Side-chain preferences of an antibody Fv modelled against a DUF86 protein

The target is a DUF86 domain-containing protein from Aurantimicrobium. Its site is largely helical and comprises the N-terminus, a central stretch of helix and loop, and a helix near the C-terminus.

Target sequence: MVRRAYARYVDIQQACLAIERYAAESDIDEGMKFDAIRMRPVENGEAVKGLSKAERDATPEIPWNMISGMRDHLAHRYWDTAQPIVMNAATREIPVLLVAVTNVINTSQQEERDQYQ

Starting Fv: VH: QITLKESGPTLVKPTQTLTLTCTVSGFFWSIRLMHWIRQPPGKALEWLGVIRRNGGTSYNAAFMSRLTITKDNSKNQVVLTMNNMDPVDTATYYCAQSVLLMPFIDYWGQGTLVTVSS VL: DIQMTQSPSSLSASVGDRVTITCKASQDIDTSLAWYQQKPGKAPKLLIYDASNRFTGVPDRFSGSGYGTDFTFTISSLQPEDIATYFCQQPEDYPLTFGQGTKLEIK

Here is the predicted structure of the unmutated complex.
């Protein structure tokens, strides 16, 4: 069964997981971490575009405004100004988003299993 | 399997409050979105509102001033309350559900006809 | 609100015929479109979701297509048990809205 919205949530989850992996890397400097991370918030923004308003309203526990805010910071022309903001979000806010998105994914998987039992 | 059964009065007088109860059975129904939808005789279906797994609601603006949807997971019930009924509110009322992350309604109750007349 | 307009409003066809029903949305809804079957005195049943995906247990003769504002529902070979009213519905935005229905009869 093809579930368009489910795929967008998995995209967000994978981007968040990537951010956490790069942020935890002990063998690279902060500039290298930023370079590895910076496309992930853009990917999150694109995934949200693939969700309808009704689909987003179904899961209000997802911090939709935070996703848009992180993408907007990467529109800055001065990446050195954007780097501290993005790296701070990666350590404080992305873990919260990851938990919320993972809970939605797990709930959706449980619904599918119960429907077919 | 999921089953949905609407219950409540079939005849209501104008200005009275309608209360309909949807009794839900099925594993983990409480994590689903539960909708109320009505169908006036010979007319298109009208969506009234939805209650989400966290208890938050969204209502059709045309009805929101007199519409309340609640749920009680311990009783397996979703309750529609609609104030100030009018003969134009005569319709078959359905409870229905959609799964999280699927933008469609996959299960409907049998429906209950509510007639509003003097 | 997103308006859904179906055509035709009624249709008469013979067993074995190919039946086509159309639905037009008042704005772009991508593939967020479902088709339901409602037999007299019964609740709607989901047939097609996301414009083209058959719901579990739905026979292969039922299909859907479309994108944007123009959608088509097809019964490839009409059967006697397919007598019903068929509705499209958009789940793109609240309020959820339905087409007015197409009443299908067998000659």
């Amino acid at each position: 069964m093809v579930r368009r919205a489910y795929a967008r949530y998995v995209d967000i989850q994978q981007a968040c997981l990537a951010i956490e992996r790069y942020a935890a890397e002990s063998d690279i400097d902060e500039g290298m971490k930023f370079d590895a991370i910076r496309m992930r918030p853009v990917e999150n923004g694109e995934a949200v575009k693939g969700l309808s308003k009704a689909e987003r309203d179904a899961t209000p526990e997802i911090p939709w405004n935070m996703i848009s805010g992180m993408r907007d910071h990467l529109a800055h022309r001065y990446w050195d100004t954007a780097q501290p903001i993005v790296m701070n979000a990666a350590t404080r806010e992305i873990p919260v988003l990851l938990v919320a998105v993972t809970n939605v994914i797990n709930t959706s998987q449980q619904e599918e299993r119960d429907q077919y039992q | 399997q999921i089953t949905l059964k609407e219950s409540g009065p079939t005849l209501v007088k104008p200005t009275q409050t309608l209360t309909l109860t949807c009794t839900v059975s099925g594993f983990f129904w409480s994590i689903r979105l539960m909708h109320w939808i009505r169908q006036p005789p010979g007319k298109a279906l009208e969506w009234l509102g939805v209650i989400r797994r966290n208890g938050g609601t969204s209502y059709n603006a045309a009805f929101m001033s007199r519409l309340t949807i609640t749920k009680d997971n311990s009783k397996n019930q979703v309750v529609l309350t609609m104030n100030n009924m009018d003969p134009v509110d005569t319709a078959t009322y359905y409870c229905a559900q959609s799964v999280l992350l699927m933008p469609f309604i996959d299960y409907w109750g049998q429906g209950t006809l509510v007639t509003v007349s003097s | 609100d997103i308006q859904m307009t179906q055509s035709p409003s009624s249709l008469s066809a013979s067993v074995g015929d190919r039946v086509t029903i159309t639905c037009k949305a008042s704005q772009d809804i991508d593939t967020s479109l479902a088709w339901y079957q409602q037999k007299p005195g019964k609740a709607p049943k989901l047939l097609i979701y996301d414009a083209s995906n058959r719901f579990t247990g739905v026979p292969d003769r039922f299909s859907g297509s479309g994108y944007g504002t123009d959608f088509t529902f097809t019964i490839s070979s009409l059967q006697p048990e397919d007598i019903a009213t068929y509705f499209c519905q958009q789940p793109e935005d609240y309020p959820l809205t339905f087409g007015q229905g197409t009443k299908l009869e067998i000659k």

All structures and outcomes here are computed, and none has been checked by experiment. Binder residues take the prefix H: (heavy chain) or L: (light chain), target residues take none, and numbering is sequential along each chain. Each mutant is compared with the parent sequence, the best design up to that point.

(1) With H:p.Phe28Leu and L:p.Asp50Trp in place, the binder is predicted to fall far short of the parent sequence. In the parent, H:Phe28 rests against Gln110 and Asp114, and L:Asp50 grazes Arg4. The mutant cannot be placed reliably on the target, so its contacts offer no explanation.

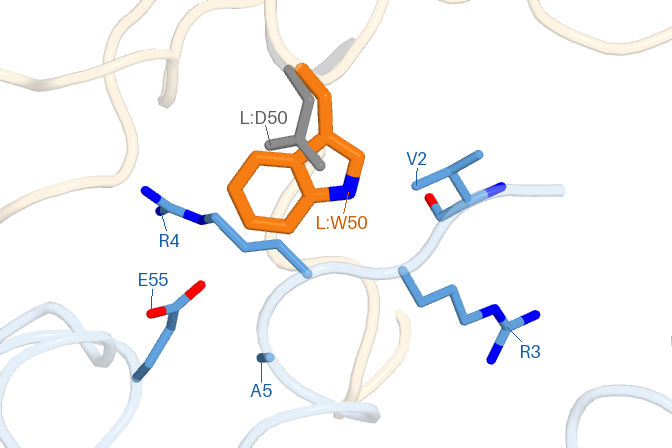
L:p.Asp50Trp is overlaid on the parent pose near Arg3, Arg4 and Glu55, with the old side chain gray, the new one orange and target residues blue. Throughout, dashed lines are the polar contacts of just the one model drawn; the description keeps to bonds found in a majority of the models.

(2) The pair H:p.Arg52Tyr and L:p.Thr56Val appears highly detrimental to predicted binding. H:Arg52 hydrogen-bonds to the Asp57 backbone and lies against Ala58 and Pro60, whereas L:Thr56 only brushes the target. The heavy-chain swap is thus the likelier cause, although no dependable model of the mutant complex emerges.

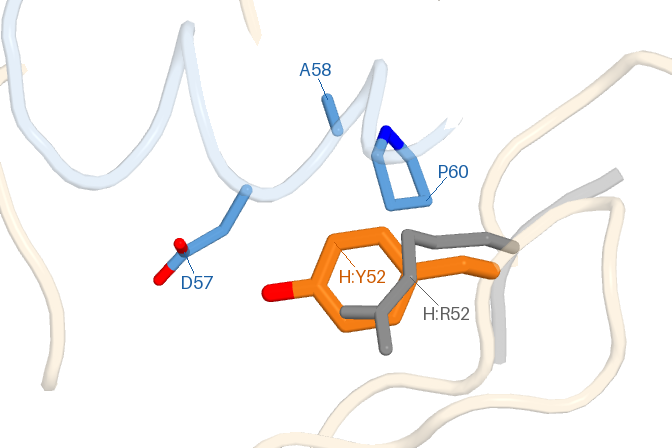
H:p.Arg52Tyr is shown with Asp57, Ala58 and Pro60.

(3) Once H:p.Val99Arg and L:p.Glu92Asp are made, the binder is expected to grip the target more tightly than the parent sequence does. H:Arg99 keeps valine's contact with Glu111 and adds a salt bridge to Glu112 and a hydrogen bond to Gln115. L:Asp92 retains a backbone bond to Ala54 and adds others to Ser52 and Lys53. A long cation plausibly suits the acidic C-terminal helix, but neither swap is tested alone. Both are carried forward.

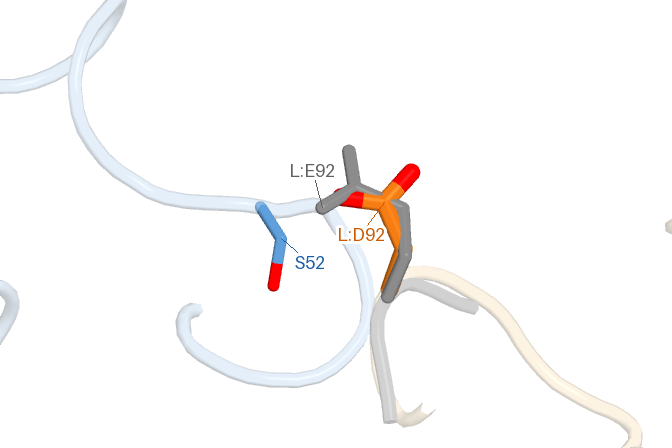
L:p.Glu92Asp is shown beside Ser52.

(4) For H:p.Arg32Tyr, H:p.Arg99Asn, H:p.Leu100Met and L:p.Tyr94Met, predicted binding goes down sharply. In the parent, H:Arg32 and H:Arg99 pair with Glu111 and Glu112, H:Leu100 meets Thr59, Val104 and Thr107, and L:Tyr94 covers Ala54 and Asp57. Removing both cations may be costly, but the mutant's placement is too uncertain to tell.

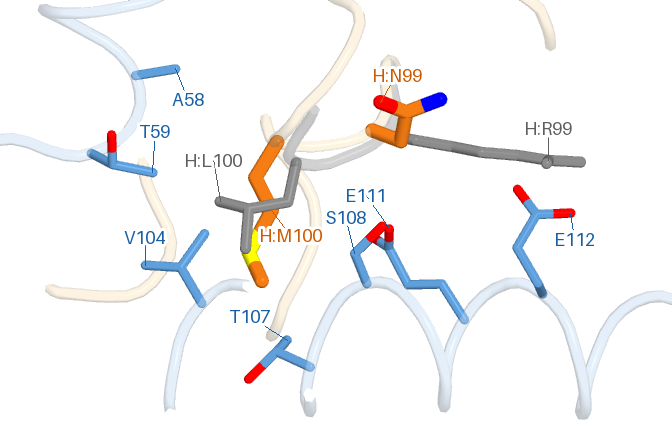
H:p.Leu100Met and H:p.Arg99Asn are overlaid on the parent pose near Thr107, Glu111 and Glu112.

(5) Under L:p.Ser32Tyr, the computed affinity moves upward. Serine offers a hydrogen bond to Arg4. Tyrosine instead lies against Arg4, Ser52 and Glu55, bonding to Glu55 and the backbones of Gly50 and Ser52, while L:Asp50 gains a salt bridge to Arg4. The hydroxyl-tipped ring seems to span the N-terminal and central parts of the site. The swap is retained.

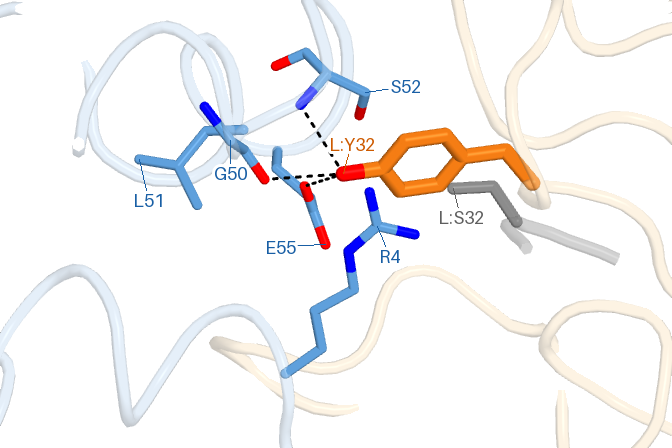
L:p.Ser32Tyr is shown among Arg4, Gly50, Ser52 and Glu55.

(6) With H:p.Phe28Asn, H:p.Arg52Trp, H:p.Met102Glu and L:p.Pro91Tyr in place, the binder is predicted to outperform the parent sequence. H:Asn28 gives up Gln110 but hydrogen-bonds to Asp114. H:Trp52 lies on Asp57 and Ala58, without arginine's backbone bond. H:Glu102 forms a salt bridge with Arg3, which methionine merely leaned on, and L:Tyr91 bonds through its backbone to Ser52, which proline scarcely reached. Better polar pairing may contribute, though the credit cannot be divided. All four enter the parent sequence.

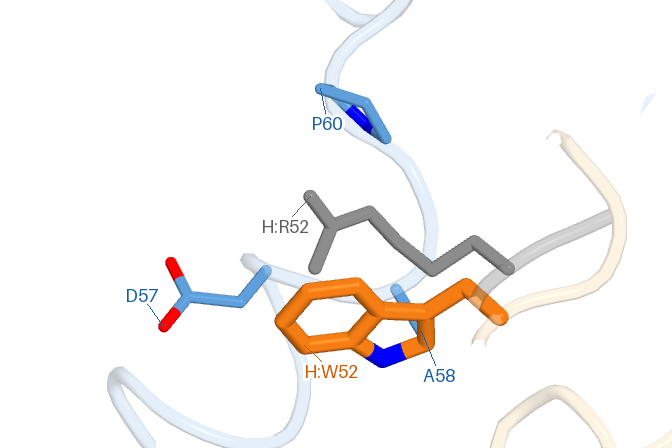
H:p.Arg52Trp is shown with Asp57, Ala58 and Pro60.

(7) The combination of H:p.Phe104Leu and L:p.Tyr91His appears detrimental to modelled binding. L:His91 preserves the backbone bond to Ser52, but H:Leu104 loses phenylalanine's contact with Met1, and H:Arg99 and L:Tyr49 also release Met1. This suggests a looser hold on the target's N-terminus.

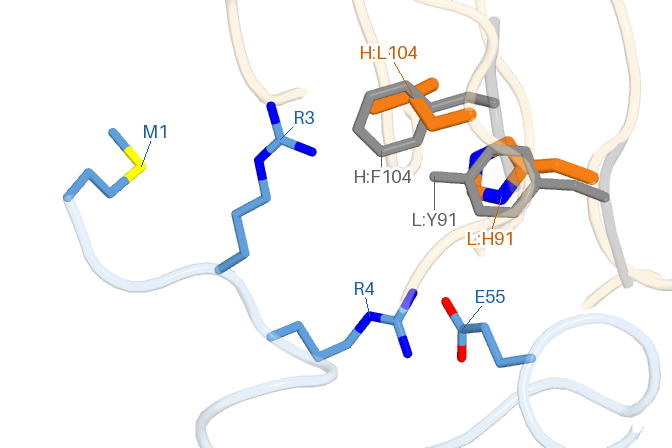
L:p.Tyr91His and H:p.Phe104Leu are shown with Met1, Arg3, Arg4 and Glu55.

(8) Once H:p.Asn54Thr is made, the binder is expected to grip about as tightly as the parent sequence, which is kept. Asparagine skims Pro60 and threonine makes no lasting contact, consistent with a peripheral position.

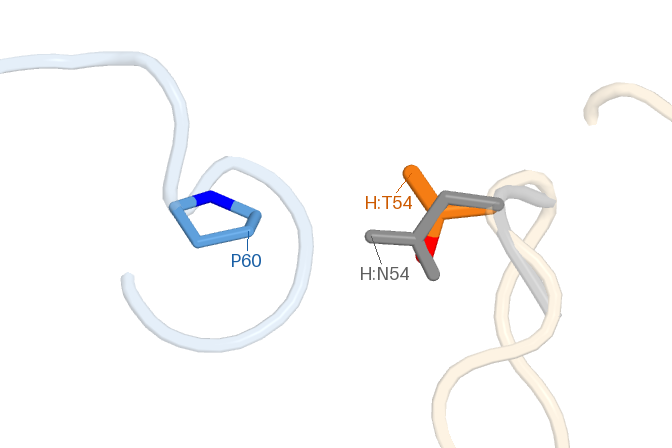
H:p.Asn54Thr is shown near Pro60.

(9) For H:p.Trp52Tyr and H:p.Ser58Glu, predicted binding drops steeply. H:Tyr52 meets Asp57 and Ala58 as tryptophan does, and neither residue at H:58 steadily engages the target. Elsewhere, H:Phe27 loses its contact with Asp114, and H:Asn28 its hydrogen bond. Contacts at the swapped positions do not explain so large a decline.

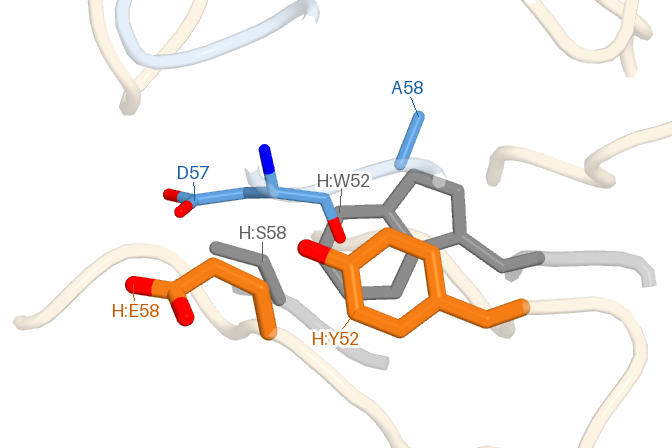
H:p.Trp52Tyr and H:p.Ser58Glu are shown with Asp57 and Ala58.

(10) Under H:p.Leu100Arg and H:p.Leu101Asp, the computed affinity moves far downward. H:Arg100 leaves Thr107 for a salt bridge with Glu55 and hydrogen bonds to Thr59 and Ser108. H:Asp101 abandons leucine's seat against Tyr6, Tyr9 and Ser108 and lies close to the like charge of Glu111. The new polar bonds probably cannot repay the cost of replacing nonpolar packing with charged groups.

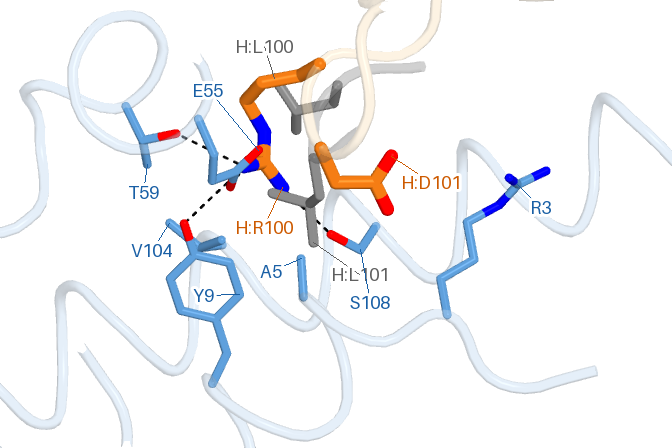
H:p.Leu100Arg and H:p.Leu101Asp are shown among Tyr9, Glu55, Thr59 and Ser108.

(11) With H:p.Phe27Arg, H:p.Arg53His, H:p.Leu101Trp and H:p.Glu102Trp in place, the binder is predicted to underperform the parent sequence by a wide margin. The swaps remove the ring against Asp114, the salt-bridge partners of Glu61 and Arg3, and the leucine beside Tyr6 and Tyr9. Adjacent tryptophans might also crowd the site, but there is no trustworthy structure to confirm this.

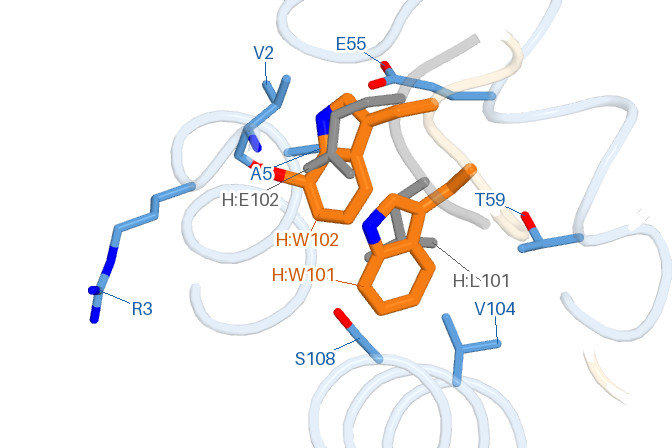
H:p.Leu101Trp and H:p.Glu102Trp are shown with Arg3, Ala5, Glu55 and Val104.

(12) The set H:p.Trp52Tyr, H:p.Gln97Arg, L:p.Tyr32Ala and L:p.Asp92Glu appears strongly detrimental to predicted binding. H:Tyr52 keeps tryptophan's partners, and H:97 has no steady contact in either form. L:Ala32 hardly reaches Arg4 and forfeits the bonds that tyrosine now makes to the Lys49 and Leu51 backbones, while L:Glu92 loses the backbone bonds to Lys53 and Ala54. Light-chain losses may contribute, though H:Tyr52 also accompanies the declines in mutants 2 and 9.

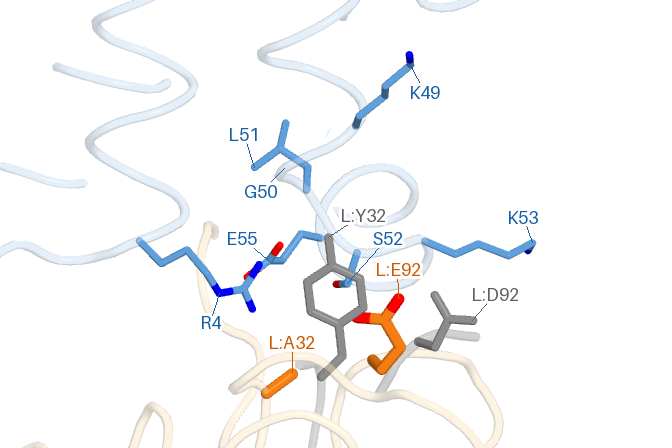
L:p.Tyr32Ala and L:p.Asp92Glu are shown with Arg4, Lys49, Leu51, Ser52 and Lys53.

(13) Once H:p.Trp52Ser and H:p.Leu101Ser are made, the binder is expected to grip far more loosely than the parent sequence. H:Ser52 loses Asp57 and only grazes Ala58, while H:Ser101 keeps Tyr9 but loses Tyr6 and Ser108. Serine is presumably too small to cover these surfaces.

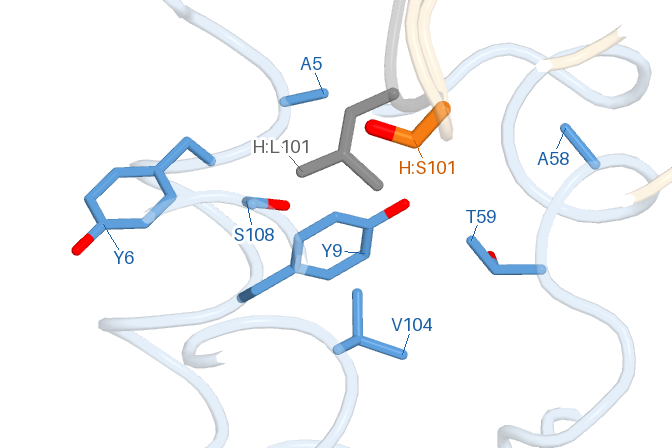
H:p.Leu101Ser is shown among Tyr6, Tyr9, Val104 and Ser108.

(14) For H:p.Arg53Met, H:p.Arg99Ile, H:p.Phe104Tyr and L:p.Tyr32Leu, modelled binding goes down greatly. Nonpolar side chains replace those that pair with Glu61 and Glu112 and bond to Lys49 and Leu51, and the ring beside Met1 acquires a hydroxyl. Lost polar contacts are a plausible cause, but the mutant's binding mode is unresolved.

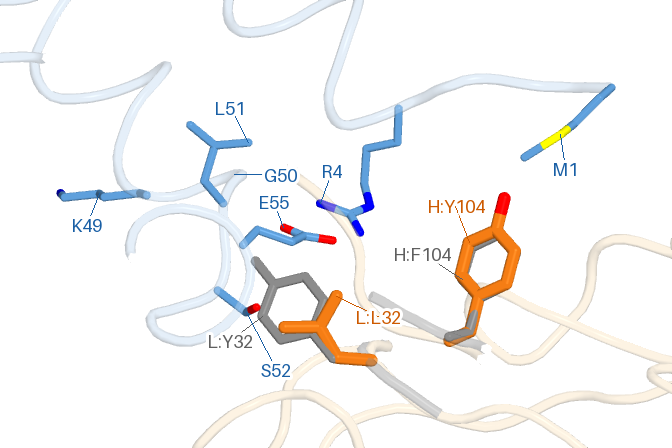
L:p.Tyr32Leu and H:p.Phe104Tyr are overlaid on the parent pose near Met1, Arg4, Lys49 and Leu51.

(15) Under H:p.Ile31Val, L:p.Tyr32Asn, L:p.Phe55Gly and L:p.Asp92Lys, the computed affinity hardly moves, and the parent sequence stands. H:Val31 still meets Thr107 and Glu111, and L:Gly55 sacrifices only a glancing contact with Met1. L:Asn32 trades tyrosine's contacts for a hydrogen bond to Arg4. L:Lys92 keeps the bonds to Lys53 and Ala54, probably tolerating charge reversal because they run through the backbone.

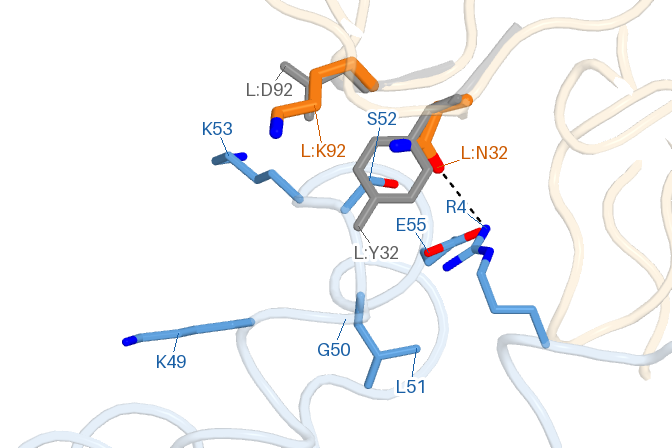
L:p.Tyr32Asn and L:p.Asp92Lys are shown with Arg4, Leu51, Ser52 and Lys53.

The best design overall is mutant 6, which inherits the swaps of mutants 3 and 5. Its interface is modelled with confidence, and its predicted binding far exceeds that of the starting Fv.

Final Fv: VH: QITLKESGPTLVKPTQTLTLTCTVSGFNWSIRLMHWIRQPPGKALEWLGVIWRNGGTSYNAAFMSRLTITKDNSKNQVVLTMNNMDPVDTATYYCAQSRLLEPFIDYWGQGTLVTVSS VL: DIQMTQSPSSLSASVGDRVTITCKASQDIDTYLAWYQQKPGKAPKLLIYDASNRFTGVPDRFSGSGYGTDFTFTISSLQPEDIATYFCQQYDDYPLTFGQGTKLEIK

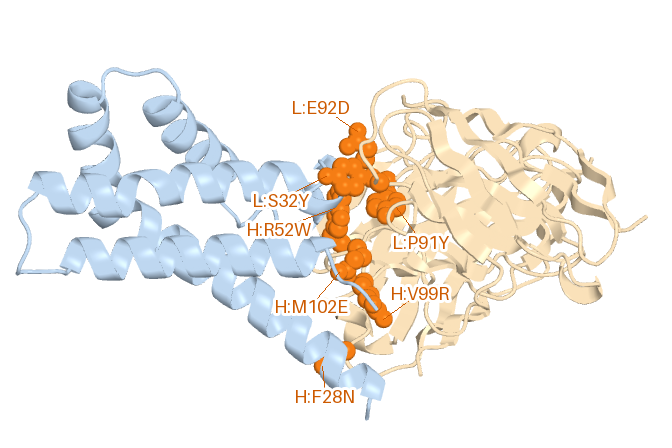
The final complex is shown with the target pale blue, the binder pale orange and side chains that differ from the start as orange spheres.

The predictions favor a nonpolar centre surrounded by complementary charges, although most of the evidence comes from combined swaps. At the centre, H:Leu100 lies against Thr107 and H:Leu101 against Tyr6 and Tyr9. Around them, arginines at H:32, H:53 and H:99 face Glu111, Glu61 and Glu112, while H:Glu102 and L:Asp50 face Arg3 and Arg4. Tryptophan is favored at H:52, over Asp57 and Ala58, and phenylalanine at H:104, beside Met1. L:32 appears to need a hydrogen-bonding side chain longer than serine: tyrosine gives the only gain traced to a single swap, and asparagine is tolerated in combination. H:31, H:54 and L:55 allow some latitude, as does L:92 while its backbone bonds survive. The models disfavor designs that put charges into the leucine pair, shrink or enlarge H:101, place tyrosine or serine at H:52, or strip away the arginines facing the target's glutamates.